The target is an acetyltransferase (GNAT) family protein from Dielma fastidiosa.

Target sequence: MQRFKMNDEINFDEVVDLYKMAGWQEYCKNLENLRFSFNNSQVKLAVYQDHHCVGFLRALTDYTSIFLIQDLLVHPLYQNRGIGSQLLAKIDEMYPRIRQKQLLCDAVMELKKFYEKNGYVEVGSYNMCSYIKLK

Starting nanobody, numbered sequentially rather than by an antibody scheme: QVQLQESGGGLVQAGGSLRLSCAASGIIIDDVVLAWYRQTPGKQRERIAIITADGLSDYVDSVKGRFTISRDDAKNTMYLQMNSLIPEDTAVYYCNLFFNERPRLIQFWGRGTQVTVSS

In silico complex, binder last:
Amino acid sequence: MQRFKMNDEINFDEVVDLYKMAGWQEYCKNLENLRFSFNNSQVKLAVYQDHHCVGFLRALTDYTSIFLIQDLLVHPLYQNRGIGSQLLAKIDEMYPRIRQKQLLCDAVMELKKFYEKNGYVEVGSYNMCSYIKLK
Amino acid sequence: QVQLQESGGGLVQAGGSLRLSCAASGIIIDDVVLAWYRQTPGKQRERIAIITADGLSDYVDSVKGRFTISRDDAKNTMYLQMNSLIPEDTAVYYCNLFFNERPRLIQFWGRGTQVTVSS
Repeated sequence: MQRFKMNDEINFDEVVDLYKMAGWQEYCKNLENLRFSFNNSQVKLAVYQDHHCVGFLRALTDYTSIFLIQDLLVHPLYQNRGIGSQLLAKIDEMYPRIRQKQLLCDAVMELKKFYEKNGYVEVGSYNMCSYIKLK
Repeated sequence: QVQLQESGGGLVQAGGSLRLSCAASGIIIDDVVLAWYRQTPGKQRERIAIITADGLSDYVDSVKGRFTISRDDAKNTMYLQMNSLIPEDTAVYYCNLFFNERPRLIQFWGRGTQVTVSS
């Protein structure tokens, strides 16, 4: 039975297990930093099936101008069931008036198709670019 | 070069058991996620079992309780213990290794080993 949980309803340890299952081991090496990031994210949304967190979205937002999706994870054994699109659709339902929603993802065809299906467009299509500085 | 090599496949009677192994070379597996997939002819490859670097495992319903994934990081090898096999388990089994190294997902595949379960 599928159920959405938000913000304070979400058990951090269950989210950590999802990060591990999805291969984000580097984030899990410093759980204090991950918990700090979790606690300082204004929007957290999770999907539960059979008492397990199978999908999670974490975002930073000022609630008006920008919504930055930092993490969107789906449990590898539950992929291709629409969970990722359900998370994005729920965000659109909850925050229909924010001017920009954006994210950074791997440049692979599967993710390109996924995000385009959900209404996202590569910034280059708007004659814009994005700059990143990595540590 | 990273290489994954499966072994332990073969023909087995229904109700029997097999243990698959996947030996990795060119990478140390102690910090990666490991998975087993299977594929029957004409169908897409299905992820059936997954185990994290710290030993947390999960399974699809069709194999839960019958299959056990494990890892031996000292031997750079993972295993799939397959008990109570049924003809529907007949497939090519692939080992898979993945981890995220921002900004990209890195993964490697084995070449597969055939498992055939006779009735």

All structures and changes in binding described here are computational predictions, not experimental observations.

## Variant 1: Position 102

Arg102Phe, in the binder's CDR3, makes the modelled interaction stronger. The arginine packs against the target's Trp24 and Tyr27, hydrogen-bonds to Tyr27 and forms a salt bridge with Asp71. Phenylalanine keeps only Trp24 among these partners and adds the target's Leu104. In the binder's framework, Arg47 also loses a hydrogen bond to the backbone of target Pro76.

Polar bonds pay a price for displacing water, so a plausible reading is that a ring against nonpolar side chains is worth more here than the bonds given up. This variant becomes the parent, the design on which further substitutions are made and against which they are judged.

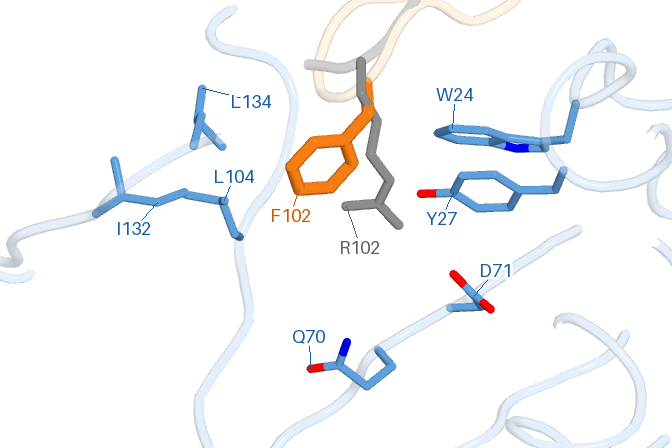
Arg102Phe near target Trp24, Tyr27, Asp71 and Leu104, with the old side chain in gray, the new one in orange and target residues in blue. Dashes in these pictures mark polar contacts in a single prediction; the discussion ignores those that don't recur across predictions.

## Variant 2: Positions 31 and 52

With Asp31Tyr in CDR1 and Thr52Ile in CDR2, the modelled interaction gets much weaker. In the parent, Asp31 forms a salt bridge with the target's Lys29, and Thr52 rests against its helical residues Lys20 and Met21. The variant cannot be placed reliably on the target, so there are no new contacts to interpret. Lost charge and added bulk are both possible causes, and neither substitution is kept.

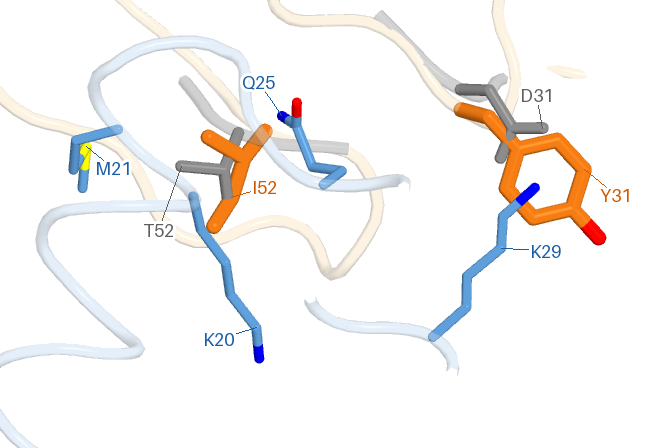
Asp31Tyr and Thr52Ile, with target Lys20, Met21, Gln25 and Lys29.

## Variant 3: Position 56

The CDR2 substitution Leu56Arg is inferior to the parent by the score. Leucine lies against Asp17 and Met21 of the target, whereas arginine exchanges that packing for a salt bridge with Asp17. The charges are complementary, but such a pair may not repay the loss of hydrophobic cover over the methionine. Leu56 stays.

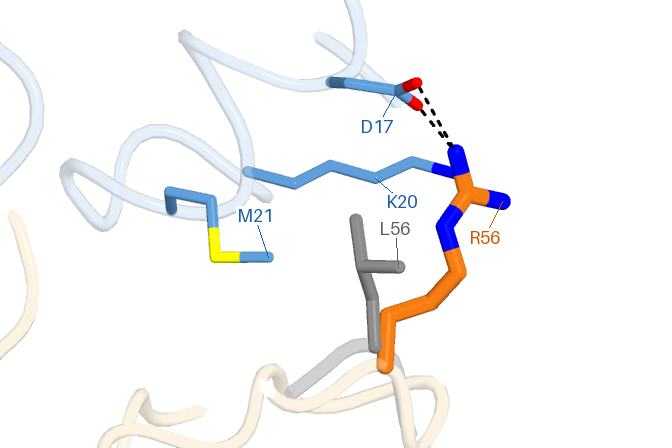
Leu56Arg beside target Asp17, Lys20 and Met21.

## Variant 4: Positions 31 and 53

Combining Asp31Glu in CDR1 with Ala53Leu in CDR2 weakens the modelled interaction. Glutamate preserves the salt bridge to target Lys29 and adds a hydrogen bond from its backbone to Gln25, but it also sits near the negatively charged Glu26. At binder position 53, leucine touches Gln25 just as alanine does.

Charge repulsion could be the cost, or the leucine may add bulk without finding a new partner. The pair cannot separate these explanations, and the parent is unchanged.

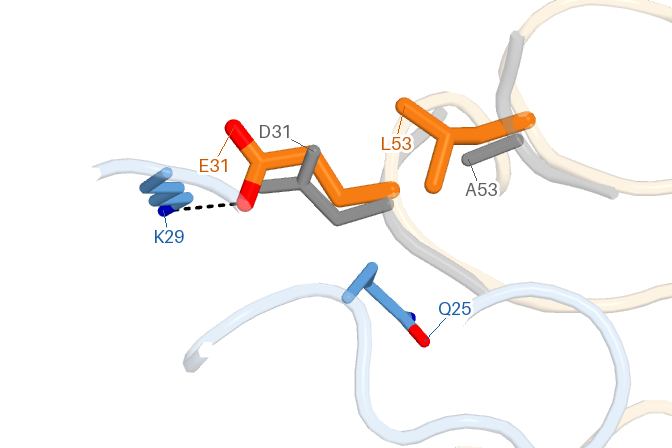
Asp31Glu and Ala53Leu, shown with target Gln25 and Lys29.

## Variant 5: Position 52

Thr52Ala leaves the modelled interaction about the same. The smaller CDR2 side chain still contacts target Lys20 but no longer reaches Met21, while binder Arg47 regains its hydrogen bond to the Pro76 backbone. Either threonine's extra contact is worth little or the two changes offset each other. With no clear gain, the parent keeps Thr52.

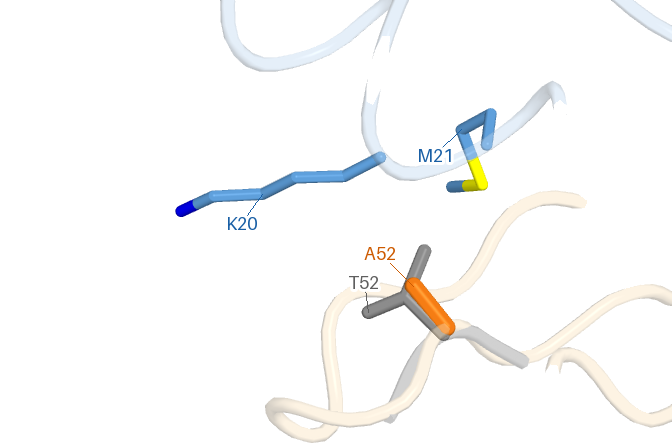
Thr52Ala next to target Lys20 and Met21.

## Variant 6: Position 31

For Asp31Gly, the modelled interaction is weaker. Without a side chain, this CDR1 residue loses the salt bridge to target Lys29 and only grazes Gln25. Binder Arg47 picks up hydrogen bonds to the target's Gln79 and Pro76 backbone, yet these do not compensate.

Since this substitution is made alone, it shows that the model prefers aspartate to glycine here. The reason could be the missing polar side chain or the extra flexibility glycine gives a loop. Asp31 is retained.

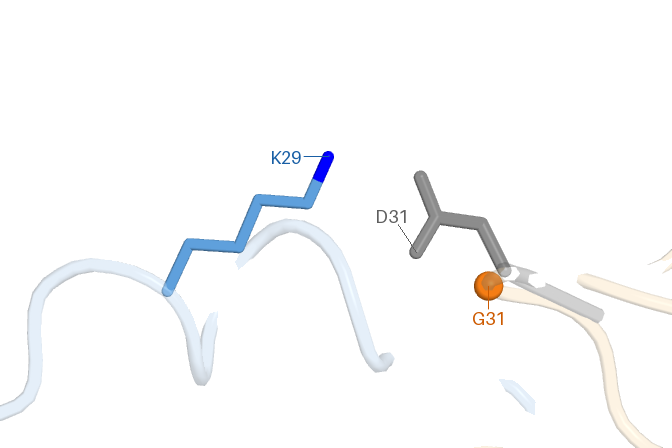
Asp31Gly and the target's Lys29.

## Variant 7: Position 105

Leu105Glu, in CDR3, is roughly level with the parent by the score. Both leucine and glutamate hydrogen-bond to target Asp106 through their backbone. A main-chain bond can survive a large change in side-chain chemistry, which probably explains why even a negative charge is tolerated. The substitution is not carried forward.

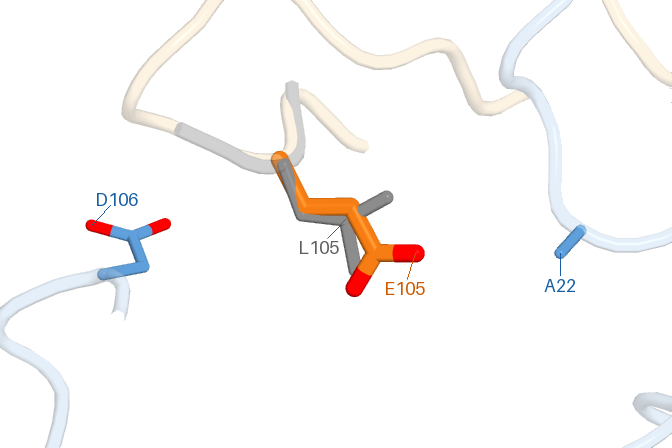
Leu105Glu with target Ala22 and Asp106.

## Variant 8: Positions 54 and 58

Two CDR2 substitutions, Asp54Trp and Asp58Arg, together give a weaker modelled interaction. Tryptophan keeps the packing on target Lys20 and extends to Gln25 and Cys28, but cannot form the aspartate's salt bridge with Lys20. Arg58 lies against the target's Met21 and His75, giving up the hydrogen bond to His75 and the contact with Leu77. Elsewhere in the binder, Ala53 leaves Gln25 and Arg47 bonds to the Pro76 backbone.

Wider reach apparently fails to replace the specific polar bonds of the short acidic side chains, although their separate contributions are unknown. Both aspartates remain.

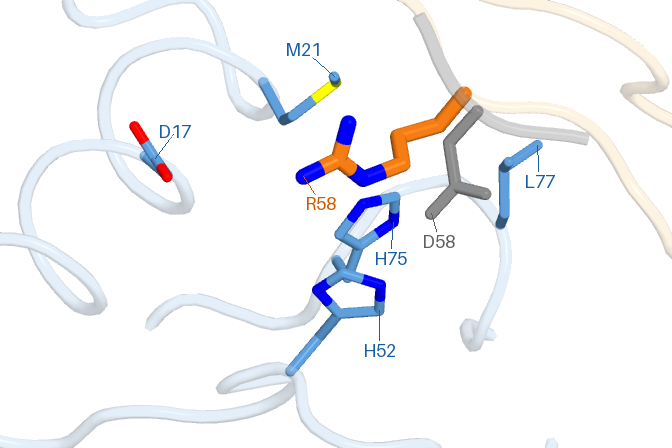
Asp58Arg among target Asp17, Met21, His75 and Leu77.

## Variant 9: Positions 50 and 100

Ile50Leu in CDR2, together with Asn100Lys in CDR3, strengthens the modelled interaction. Leucine contacts the same nonpolar patch as isoleucine, made of target Met21, Pro76 and Leu77. Lysine retains the backbone-to-backbone hydrogen bond with target Gly23 and the packing on Trp24, but drops asparagine's bond to the Ala22 backbone and its packing on Gly23. Binder Phe102 loses contact with Trp24.

These contacts do not explain the gain. Leucine's branching may fit better, or lysine's long chain may suit the tryptophan ring. Both substitutions enter the new parent.

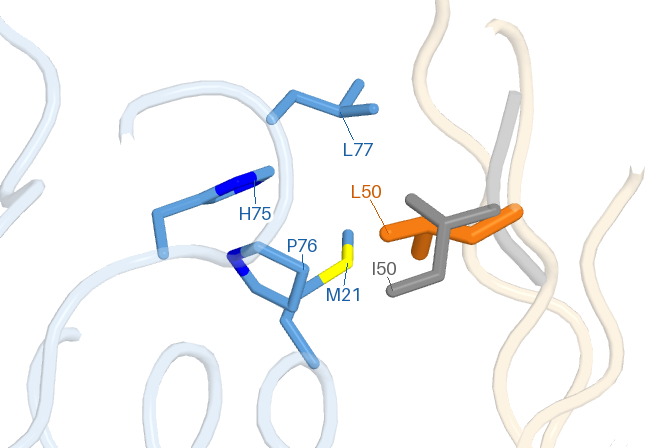
Ile50Leu facing target Met21, His75, Pro76 and Leu77.

## Variant 10: Positions 58 and 99

The variant with Asp58Pro in CDR2 and Phe99Thr in CDR3 is far inferior by the score. Proline maintains the current parent's packing on target Met21, His75 and Leu77, but the hydrogen bond to His75 disappears. Phe99 only brushes target Gly23, while threonine hydrogen-bonds to Gln25. Binder Lys100 also gains a salt bridge with target Asp106.

New polar bonds therefore do not guarantee a better prediction. Besides losing the His75 bond, proline may strain the backbone, and removing the ring at 99 might unsettle CDR3. Neither change is adopted.

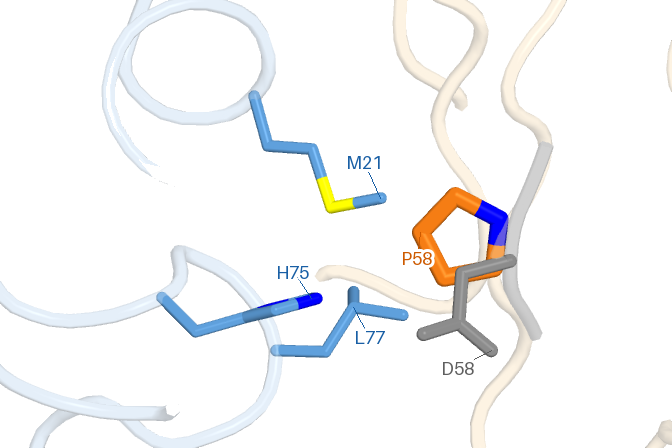
Asp58Pro with target Met21, His75 and Leu77.

## Variant 11: Positions 102 and 104

When CDR3 carries Phe102Tyr and Arg104Gly, the modelled interaction weakens. Phe102 in the parent packs on the target's Leu104 and Leu134, whereas tyrosine keeps only Leu134. Binder Arg104 lies against target Asp106, which glycine hardly reaches. Binder Lys100 gains a salt bridge to Asp106, and binder Asp31 comes near the like-charged Glu26.

Both substitutions reduce packing. A hydroxyl may be unwelcome among leucines, and glycine may loosen the loop, but either could account for the result. The parent stands.

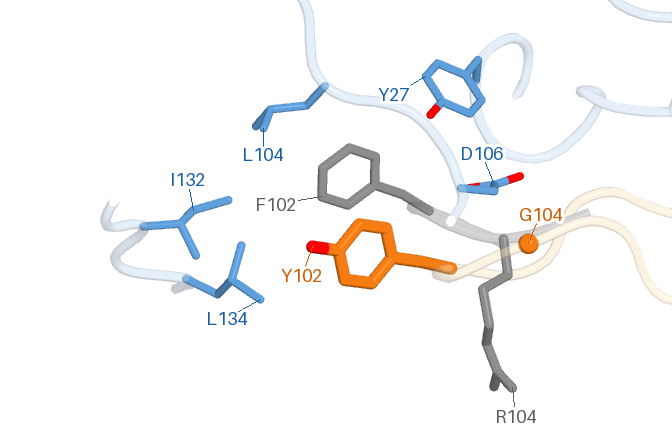
Phe102Tyr and Arg104Gly near target Tyr27, Leu104, Asp106, Ile132 and Leu134.

## Variant 12: Positions 56 and 98

Leu56Asp in CDR2 and Phe98Pro in CDR3 leave the modelled interaction far weaker. The parent's Leu56 covers target Asp17 and Met21, and its Phe98 rests on Ala22 and Gly23. No trustworthy arrangement of the complex emerges for the variant.

Chemistry offers possible reasons: aspartate would bring a negative charge toward Asp17, while proline removes a broad packing surface and restricts the backbone. Both substitutions are discarded.

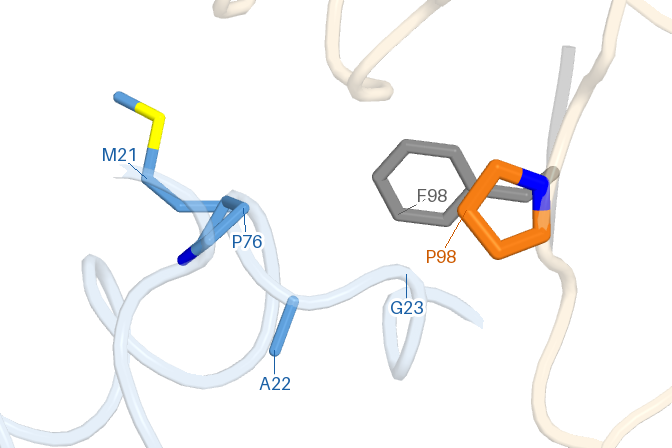
Phe98Pro beside target Met21, Ala22, Gly23 and Pro76.

## Variant 13: Positions 99 and 103

The CDR3 pair Phe99Tyr and Pro103Lys is superior to the parent by the score. Tyrosine, like phenylalanine, makes only glancing contact with target Gly23. Pro103 scarcely meets target Asp106, but lysine hydrogen-bonds to the backbone of Gln70, in a target strand, and packs on the target's Leu104.

Lysine can use its hydrocarbon stem for packing and its amino group for hydrogen bonding. The visible change is thus at 103, though no single substitution establishes it as the cause. This variant becomes the parent.

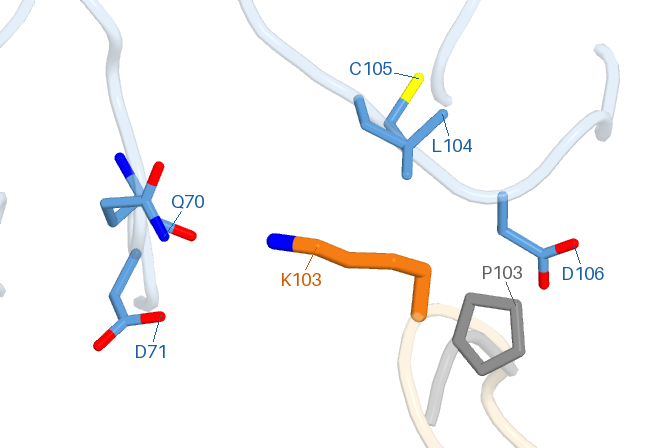
Pro103Lys with target Gln70, Asp71, Leu104, Cys105 and Asp106.

## Variant 14: Positions 31 and 50

Asp31Asn in CDR1 with Leu50Ala in CDR2 produces essentially no change in the modelled interaction. Asparagine loses the salt bridge and only skims target Gln25, Glu26 and Lys29. Alanine gives up leucine's packing on Met21, Pro76 and Leu77, keeping faint contact with Met21 and Leu77. Binder Ala53 and Asp54 also lose their packing on Gln25 and Lys20, respectively.

The contacts do not account for this tolerance. It does suggest that neither the Lys29 salt bridge nor a large residue at 50 is indispensable. The parent keeps Asp31 and Leu50.

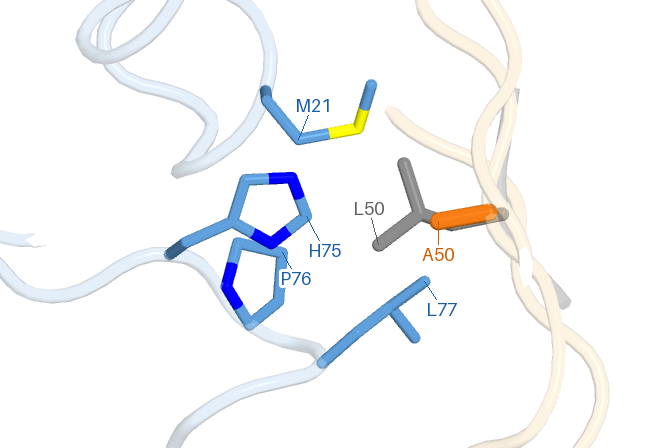
Leu50Ala opposite target Met21, His75, Pro76 and Leu77.

## Variant 15: Positions 58 and 99

With Asp58Tyr in CDR2 and Tyr99Arg in CDR3, the design is inferior by the score. Tyr58 packs on target Met21, abandoning His75 and Leu77. Arg99 trades a marginal contact with target Gly23 for a salt bridge to Glu26, but approaches the positive Lys29. Binder Asp31 loses its Lys29 salt bridge while its backbone bonds to Gln25, and binder Lys103 gains a main-chain hydrogen bond with Asp106.

Once again, loss of the His75 hydrogen bond accompanies a poorer prediction, though charge repulsion at 99 may contribute. The parent is retained.

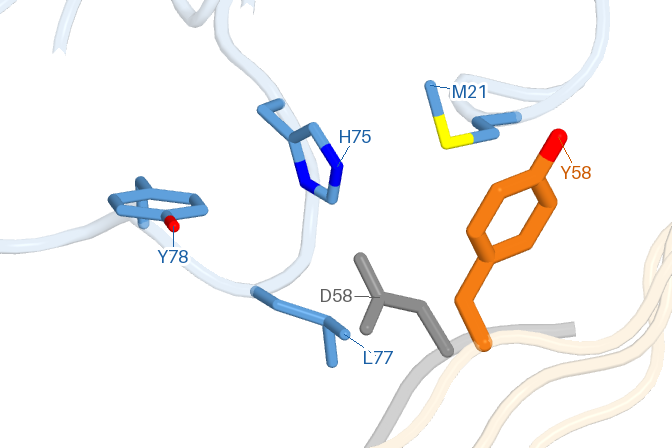
Asp58Tyr with target Met21, His75, Leu77 and Tyr78.

## The resulting design

The best design is variant 13, which carries Ile50Leu, Phe99Tyr, Asn100Lys, Arg102Phe and Pro103Lys. Its modelled interaction is much stronger than that of the starting nanobody, and its interface is predicted with moderate confidence.

Final sequence: QVQLQESGGGLVQAGGSLRLSCAASGIIIDDVVLAWYRQTPGKQRERIALITADGLSDYVDSVKGRFTISRDDAKNTMYLQMNSLIPEDTAVYYCNLFYKEFKRLIQFWGRGTQVTVSS

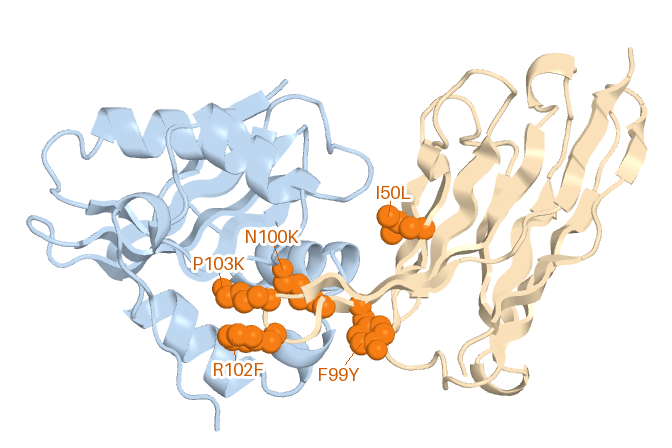
The final complex, with the target in pale blue, the binder in pale orange and side chains that differ from the start as orange spheres.

## What the predictions favor

The clearest preferences are for hydrophobic packing. The predictions favor phenylalanine at binder position 102, which finally sits against target Leu104, Ile132 and Leu134, and leucine at 56, over Met21. At both sites, an arginine with a salt bridge does worse. Phe98 covers target Ala22, Gly23 and Pro76, while Arg47 and Leu50 meet Pro76 and Leu77, although position 50 appears tolerant.

Among polar contacts, the predictions favor keeping binder Asp58 at His75 and Asp54 at Lys20, with the caution that these were only changed in paired substitutions. Position 31, near target Lys29, seems to suit a short polar residue. In CDR3, the favored combinations have an aromatic residue at 99 and lysines at 100 and 103, lying against target Trp24 and Leu104 and bonding to the backbones of Gly23 and Gln70. Binder Arg104 packs on Asp106, while position 105 binds it through the backbone and accepts either leucine or glutamate.

The predictions argue against glycine at 31 and against trading nonpolar packing for a salt bridge. Less certainly, they discourage proline at 58 or 98, bulkier residues at 52 to 54, and charges placed beside like charges on the target.